The target is a bacterial DUF4160 domain-containing protein.

Target sequence: MPKISEFFGIRIFMYWNDHNPPHFHAEYNDLKALISIQDGVVIEGMLPNRQLKLVLAWCEIHKSELMENWLIAEQHGEIHKIKPLQ

Starting nanobody, numbered sequentially along the chain: QVQLVESGGGMVQPGGSLRLSCAASGFDLGLYAMSWVRRAPGKGPEWVSTINGPRATTSYADSVKGRFTISRDNAKNTLYLQMNSLKPEDTALYYCATGPGFDVHRFEHWGQGTQVTVSS

Folding the sequences together gives this model.
Amino acid sequence: MPKISEFFGIRIFMYWNDHNPPHFHAEYNDLKALISIQDGVVIEGMLPNRQLKLVLAWCEIHKSELMENWLIAEQHGEIHKIKPLQ
Amino acid sequence: QVQLVESGGGMVQPGGSLRLSCAASGFDLGLYAMSWVRRAPGKGPEWVSTINGPRATTSYADSVKGRFTISRDNAKNTLYLQMNSLKPEDTALYYCATGPGFDVHRFEHWGQGTQVTVSS
């Protein structure tokens, strides 16, 4: 289960061979959400508003890298870490 | 607490119009995929429409395309469904829910529903 980034107490993961649409997982404390990469929206779960806005900003900045990782993950390839939100 | 409250249902003649509302509290609905789902008598849930994210991208079931319009007002934290050219087949209990449109069994938070009845 690869962690691909971490910032402000938020952990970001992407799983191999996961279901569509292309997404990543964000965790903050005990809360979890799936974020659609292309749409920049929560598709499952919830995060507190502040952390969610940080995740969505990070998603927009790194959209190309997230999509590249998704395609790699579909083939069980080596998913790359992405620069944290600073 | 997360809560969704639907309203605006009623009885209407075929060809008529209704506007459904879904008031959300406990979260910012503009950051989530939001859907309308309906359940006709004796049938399982049927996805109707979804609105996504900051870009407000919309999608519709084939049975309602051109007749129904999903929208939202993020300042009021409220989701809407404008229903025009209503048919008896549109009779159902309509729910708003968090979740994308492709699998209604994975929708998480649901309202209580608002009844729409289309008959002469």

Every structure and binding outcome described here is predicted by computation, and none is measured.

The first mutant carries R55→N/G99→L. In the starting nanobody, which serves as the parent, R55 of CDR2 has no lasting contact with the target, and G99 of CDR3 just grazes target I43. Carrying both substitutions, the nanobody is probably a weaker binder than the parent, which is retained. The mutant cannot be placed reliably on the target. Leucine may need more room than the glycine site offers, but the effects of the two substitutions cannot be separated.

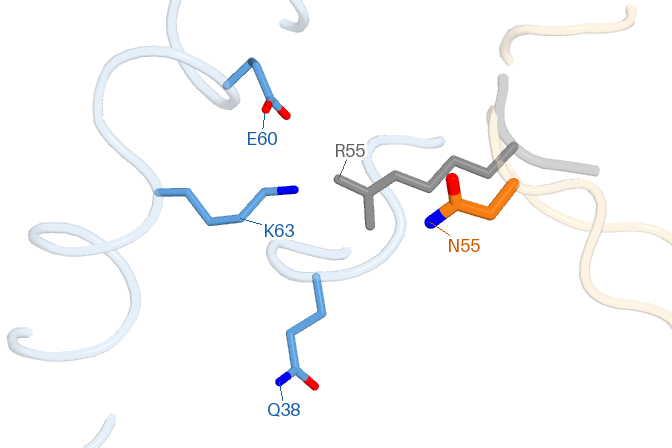
Binder R55→N is shown with target Q38, E60 and K63, with the old side chain in gray, the new one in orange and the target's residues in blue. Throughout, dashed lines are the polar contacts of just the one model drawn; the text goes by what most predictions agree on, which may be fewer bonds.

F102, in CDR3, has no regular partner on the target. Consider F102→H, which tends to leave predicted binding about where it is and is not adopted. Histidine finds no partner either, although elsewhere binder D28 gains a hydrogen bond to target N49. The position appears to accept a smaller, more polar ring without benefiting from it.

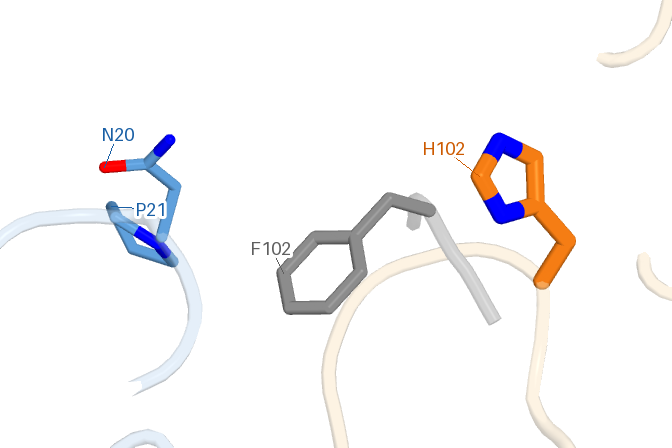
Binder F102→H is shown with target N20 and P21.

Y32→W alters a CDR1 residue that lies against target V42, M46 and L52 and hydrogen-bonds to the backbone of target L47. The Y32→W form is predicted to grip the target far less tightly, so tyrosine stays. No dependable bound arrangement emerges. Tyrosine seems to meet two needs at once, with a ring for the hydrophobic patch and a hydroxyl for the backbone. Tryptophan lacks the hydroxyl and is probably too broad for the same space.

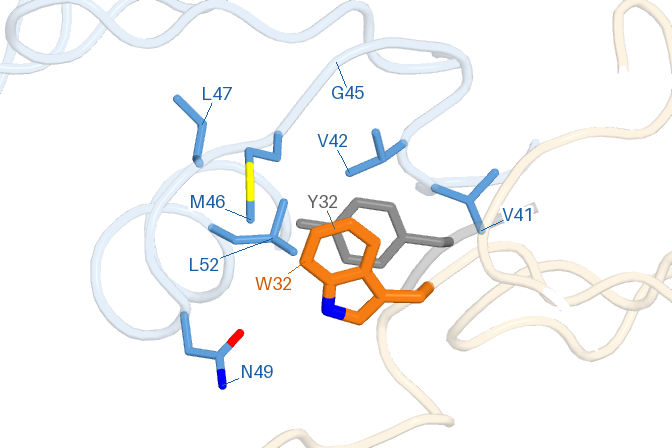
Binder Y32→W is shown with target residues including V42, M46, L47 and L52.

G53→Y puts a large ring into CDR2, where glycine brushes target D39 and V41. For this binder, the substitution is expected to hinder binding severely, and it is set aside. The position of the mutant on the target is uncertain. The ring may collide with the target, or the loop may need a backbone shape that glycine adopts most easily.

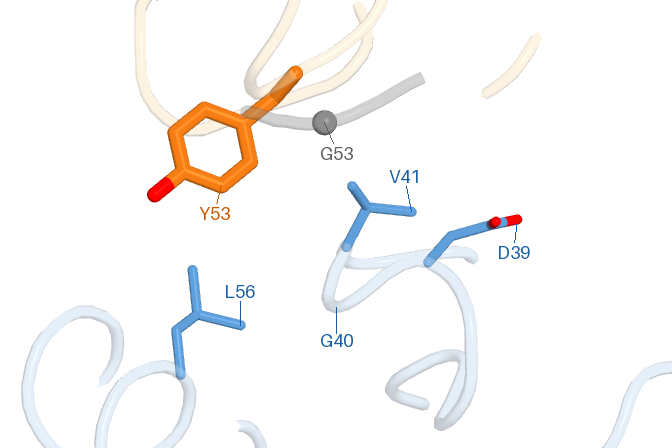
Binder G53→Y is shown with target D39, G40, V41 and L56.

N52→K/E108→Q changes two loops. N52 of CDR2 makes only glancing contact with target D39 and V41. E108 of CDR3 hydrogen-bonds to the backbone of target G45, but sits near the like charge of target E44. Should the binder carry both substitutions, its affinity is predicted to rise, and this mutant becomes the parent. K52 rests against target D39 and V41 and forms a salt bridge with D39, while Q108 lies against target E44. Binder D28 also gains a hydrogen bond to target N49. Adding an attraction and removing a repulsion both plausibly suit this acidic surface, though neither substitution can be credited alone.

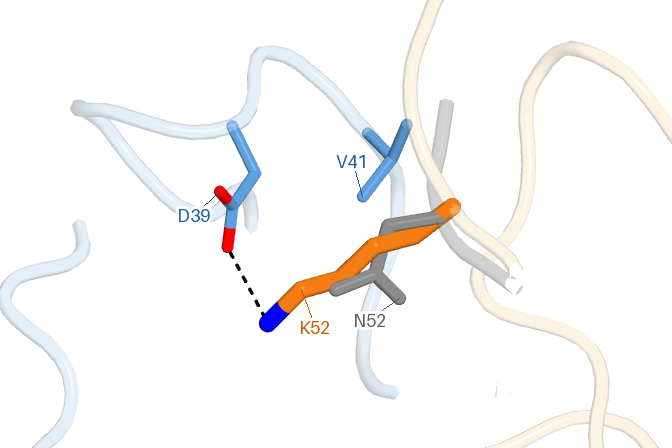
Binder N52→K is shown with target D39 and V41.

D28→P replaces the CDR1 aspartate that now both touches and hydrogen-bonds to target N49. With this substitution, the modelled hold on the target loosens, and D28 is kept. Proline still meets N49 but makes no hydrogen bond, and binder L31 loses contact with target K53. Having neither a polar side chain nor a backbone NH, proline probably sacrifices the bond while also shifting the loop.

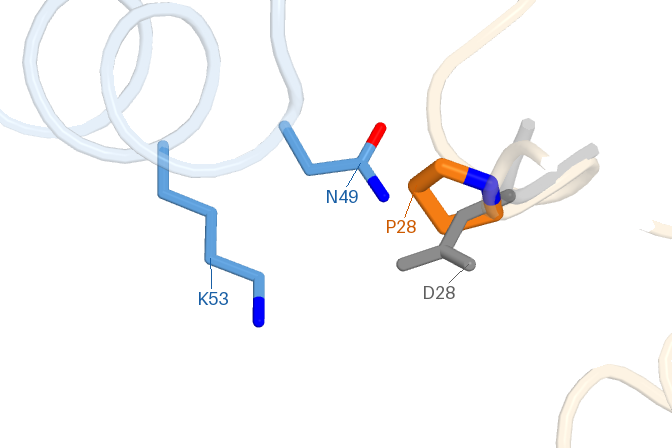
Binder D28→P is shown with target N49 and K53.

A33→H enlarges a CDR1 residue whose backbone hydrogen-bonds to the backbone of target V42. Carrying it, the nanobody is probably a much weaker binder than the parent, so alanine remains. The prediction yields no trustworthy complex. Although the bond does not involve the side chain, it draws the two main chains close together, which likely leaves too little room for a ring.

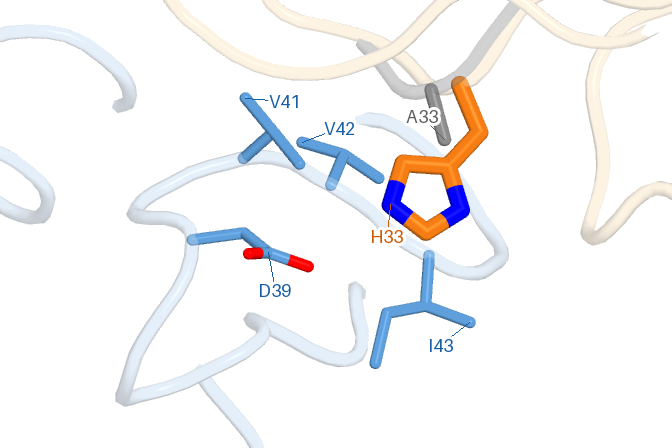
Binder A33→H is shown with target D39, V41, V42 and I43.

G99 of CDR3 only skims target I43. Consider G99→A, which adds a single methyl group and tends to worsen computed binding. Alanine likewise skims I43, and binder A33 gains contact with that residue, so the contacts do not explain the loss. Glycine, which is retained, may permit a loop shape that even a small side chain disturbs. That would also fit the earlier mutant containing G99→L.

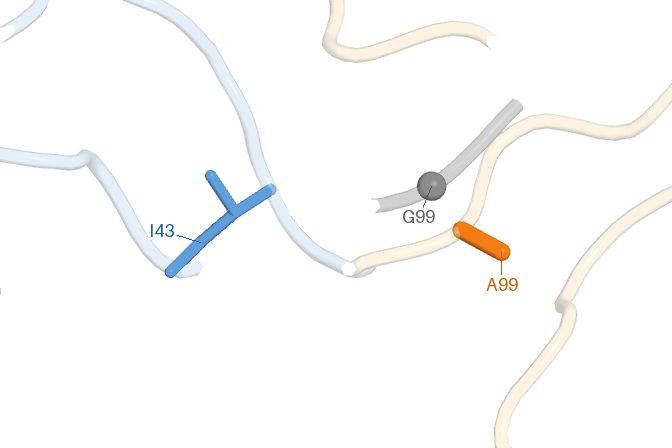
Binder G99→A is shown with target I43.

L31→R changes a CDR1 leucine that nestles against L52, K53 and L56 on a target helix, while its backbone hydrogen-bonds to that of target V42. The L31→R form is expected to grip the target far less tightly and is dropped. It has no well-defined placement on the target. Arginine would bring a charge onto a largely hydrophobic patch, beside the positive charge of target K53, and both features probably count against it.

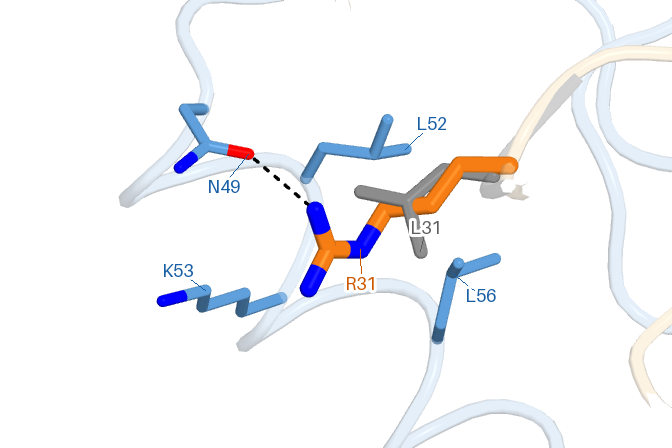
Binder L31→R is shown with target N49, L52, K53 and L56.

F107→L trims a CDR3 side chain that makes no consistent contact with the target. For this binder, the substitution helps predicted binding, and it passes into the parent. Leucine does not engage the target either, so no direct contact accounts for the gain. A smaller hydrophobic residue may let CDR3 settle more comfortably against the body of the nanobody.

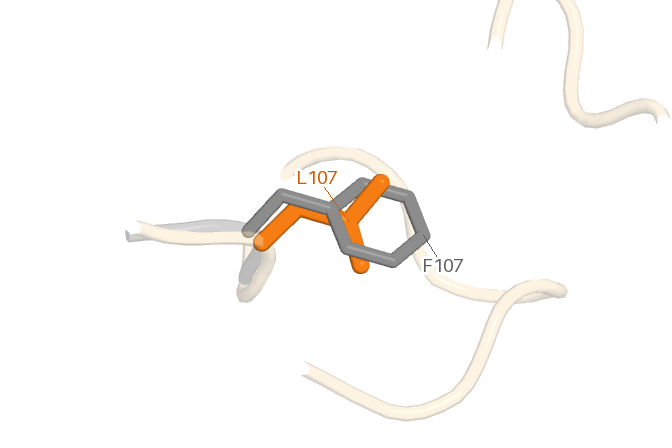
Binder F107→L is shown, with no target residue near enough to be drawn.

G53→A makes a minimal addition to the CDR2 glycine that lightly touches target D39 and V41. Should the binder carry it, its affinity is expected to fall, so glycine stays. Alanine touches the same residues just as lightly, while binder D28 no longer sits snugly against target N49. With alanine unfavorable and tyrosine much more so, this position seems to have little tolerance for a side chain, whether because of space or backbone geometry.

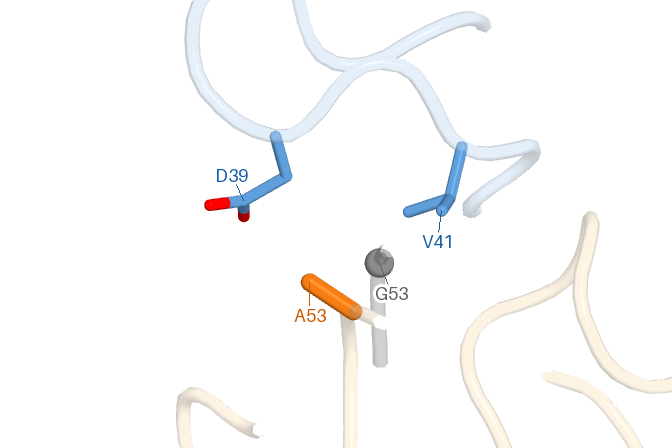
Binder G53→A is shown with target D39 and V41.

F102→P places proline in CDR3, where phenylalanine has no persistent contact with the target. With this substitution, the predicted hold on the target tightens, and the mutant becomes the parent. Proline also stays clear of the target, leaving the gain unexplained by contacts. Since histidine here makes little difference, the benefit may come from proline restraining the loop in a shape suited to binding, more than from the removal of phenylalanine.

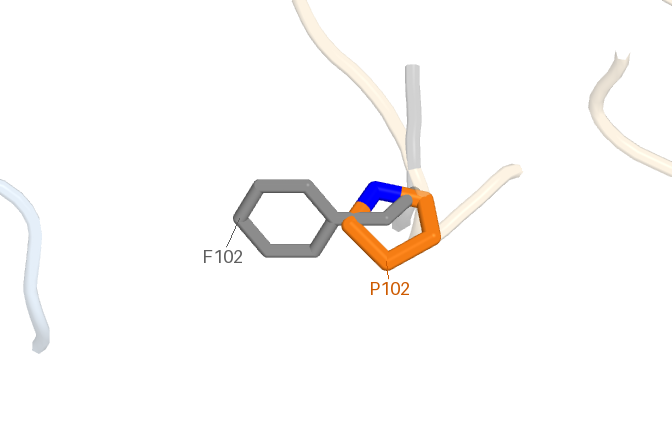
Binder F102→P is shown, with no target residue near enough to be drawn.

F27→M/R106→Y alters two contact residues. F27 of CDR1 leans on target M46, and R106 of CDR3 forms a hydrogen bond with target H19 and a salt bridge with target E44. Carrying the pair, the nanobody is probably a far weaker binder than the parent, and neither substitution is kept. M27 leaves M46 and merely grazes target N49, while Y106 only brushes target I43 and E44. Losing a hydrophobic contact and a charged anchor together likely explains the size of the drop, though the share of each is unknown.

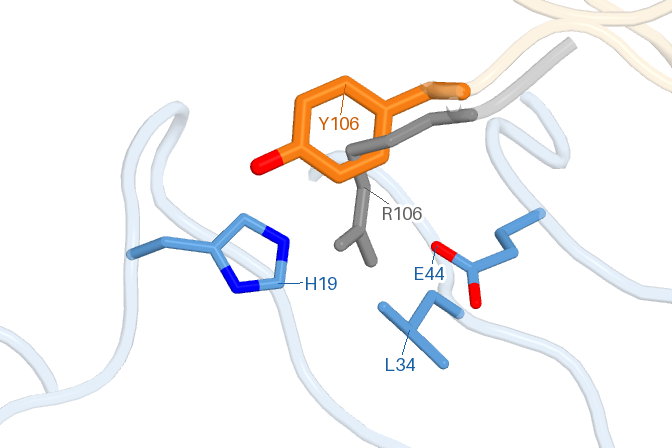
Binder R106→Y is shown with target H19, L34 and E44.

P100 of CDR3 rests on target I43. Consider P100→Y, which tends to worsen modelled binding and is not carried forward. Tyrosine keeps the contact with I43 and also reaches target P21, so lost contact is not the explanation. The rigidity of proline may be worth more to this loop than the extra surface covered by an aromatic ring.

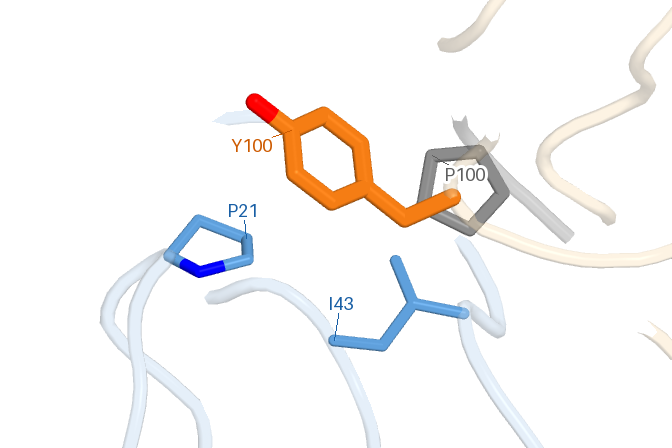
Binder P100→Y is shown with target P21 and I43.

R106→N changes only the CDR3 arginine that bonds to target H19 and E44. The R106→N form is predicted to grip the target less tightly, and arginine is retained. Asparagine maintains no contact with the target. It is uncharged and probably too short to reach either partner. Tyrosine does not reproduce these bonds either, which suggests that the site calls for both length and positive charge.

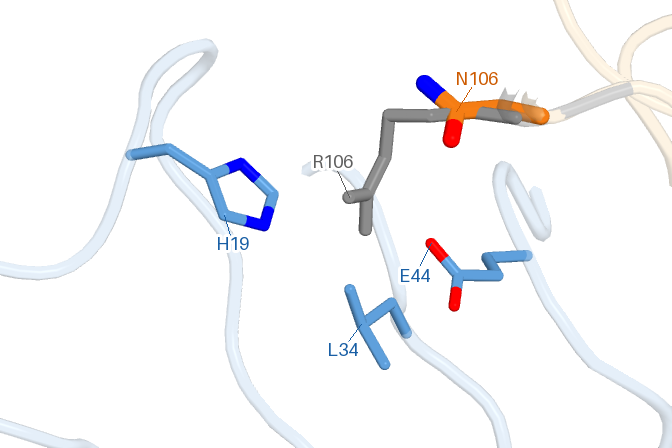
Binder R106→N is shown with target H19, L34 and E44.

H109→I replaces a CDR3 histidine that lies against target M46. For this binder, the substitution hinders computed binding, and the parent stands. Isoleucine loses the contact with M46 and finds no other. Methionine often associates favorably with flat aromatic rings, and a branched aliphatic side chain, though more hydrophobic, may lack the shape or reach to take the ring's place.

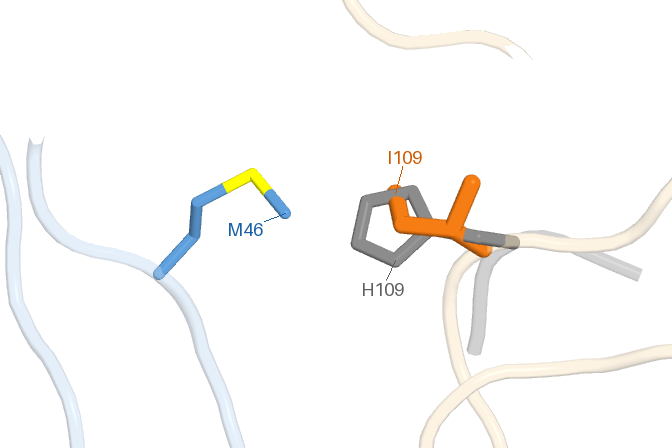
Binder H109→I is shown with target M46.

D28→W/R106→N alters the CDR1 aspartate that hydrogen-bonds to target N49, along with the CDR3 arginine that engages target H19 and E44. With both substitutions, the predicted hold on the target loosens greatly, and the mutant is set aside. W28 lies against target N49 and K53 and makes a backbone hydrogen bond with N49, but binder L31 loses its contact with K53, and N106 scarcely reaches target E44. The drop exceeds that for R106→N alone, so tryptophan appears to add a cost in this setting, perhaps by displacing L31 from part of the target helix.

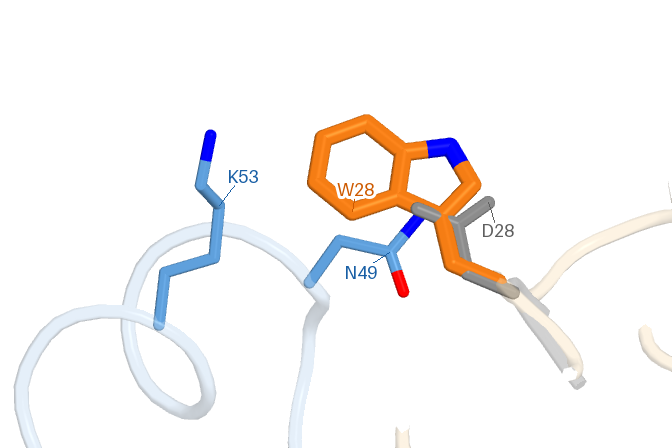
Binder D28→W is shown with target N49 and K53.

The best design of the series carries N52→K/F102→P/F107→L/E108→Q. It is predicted to bind far better than the starting nanobody, and its interface is modelled with confidence.

Its sequence is: QVQLVESGGGMVQPGGSLRLSCAASGFDLGLYAMSWVRRAPGKGPEWVSTIKGPRATTSYADSVKGRFTISRDNAKNTLYLQMNSLKPEDTALYYCATGPGPDVHRLQHWGQGTQVTVSS

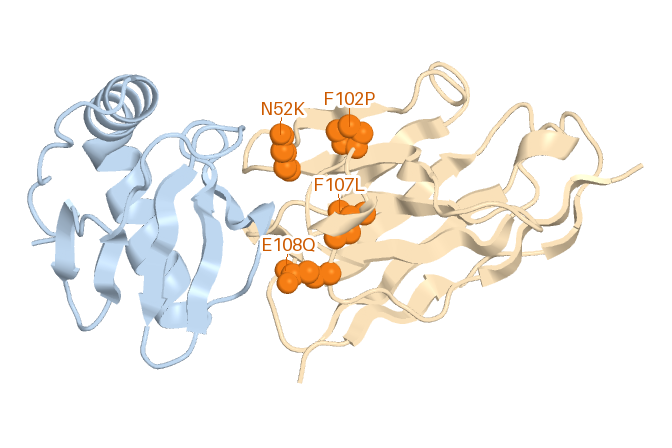
The whole final complex is shown with the target in pale blue, the binder in pale orange and the side chains that differ from the start as orange spheres.

Against this target, the predictions favor a closely fitted, largely hydrophobic center built on CDR1. Binder L31 and A33 pair their backbones with target V42. Position 31 suits a nonpolar side chain that can lie on the target helix, and position 33 a small one. Binder Y32 covers target V42, M46 and L52 while bonding to the backbone of target L47. Target M46 is further enclosed by binder framework residue V2 and the rings of binder F27 and H109.

Around that center, the predictions favor matched polar groups. Binder K52 and R106 offer long, positive side chains to target D39 and E44, respectively, and binder D28 hydrogen-bonds to target N49. In the best design, binder Q108 bonds to the backbone of target G45 without bringing a negative charge near target E44, although its benefit is seen only together with K52.

Loop shape appears to matter as well. The favored binder has glycine at 53 and 99, proline at 100 against target I43, and proline at 102 and leucine at 107 away from direct contact. The changes to avoid, on these predictions, are added bulk at binder positions 32, 33, 53, 99 and 100, arginine at 31, proline at 28, and loss of the charge at 106 or the ring at 109.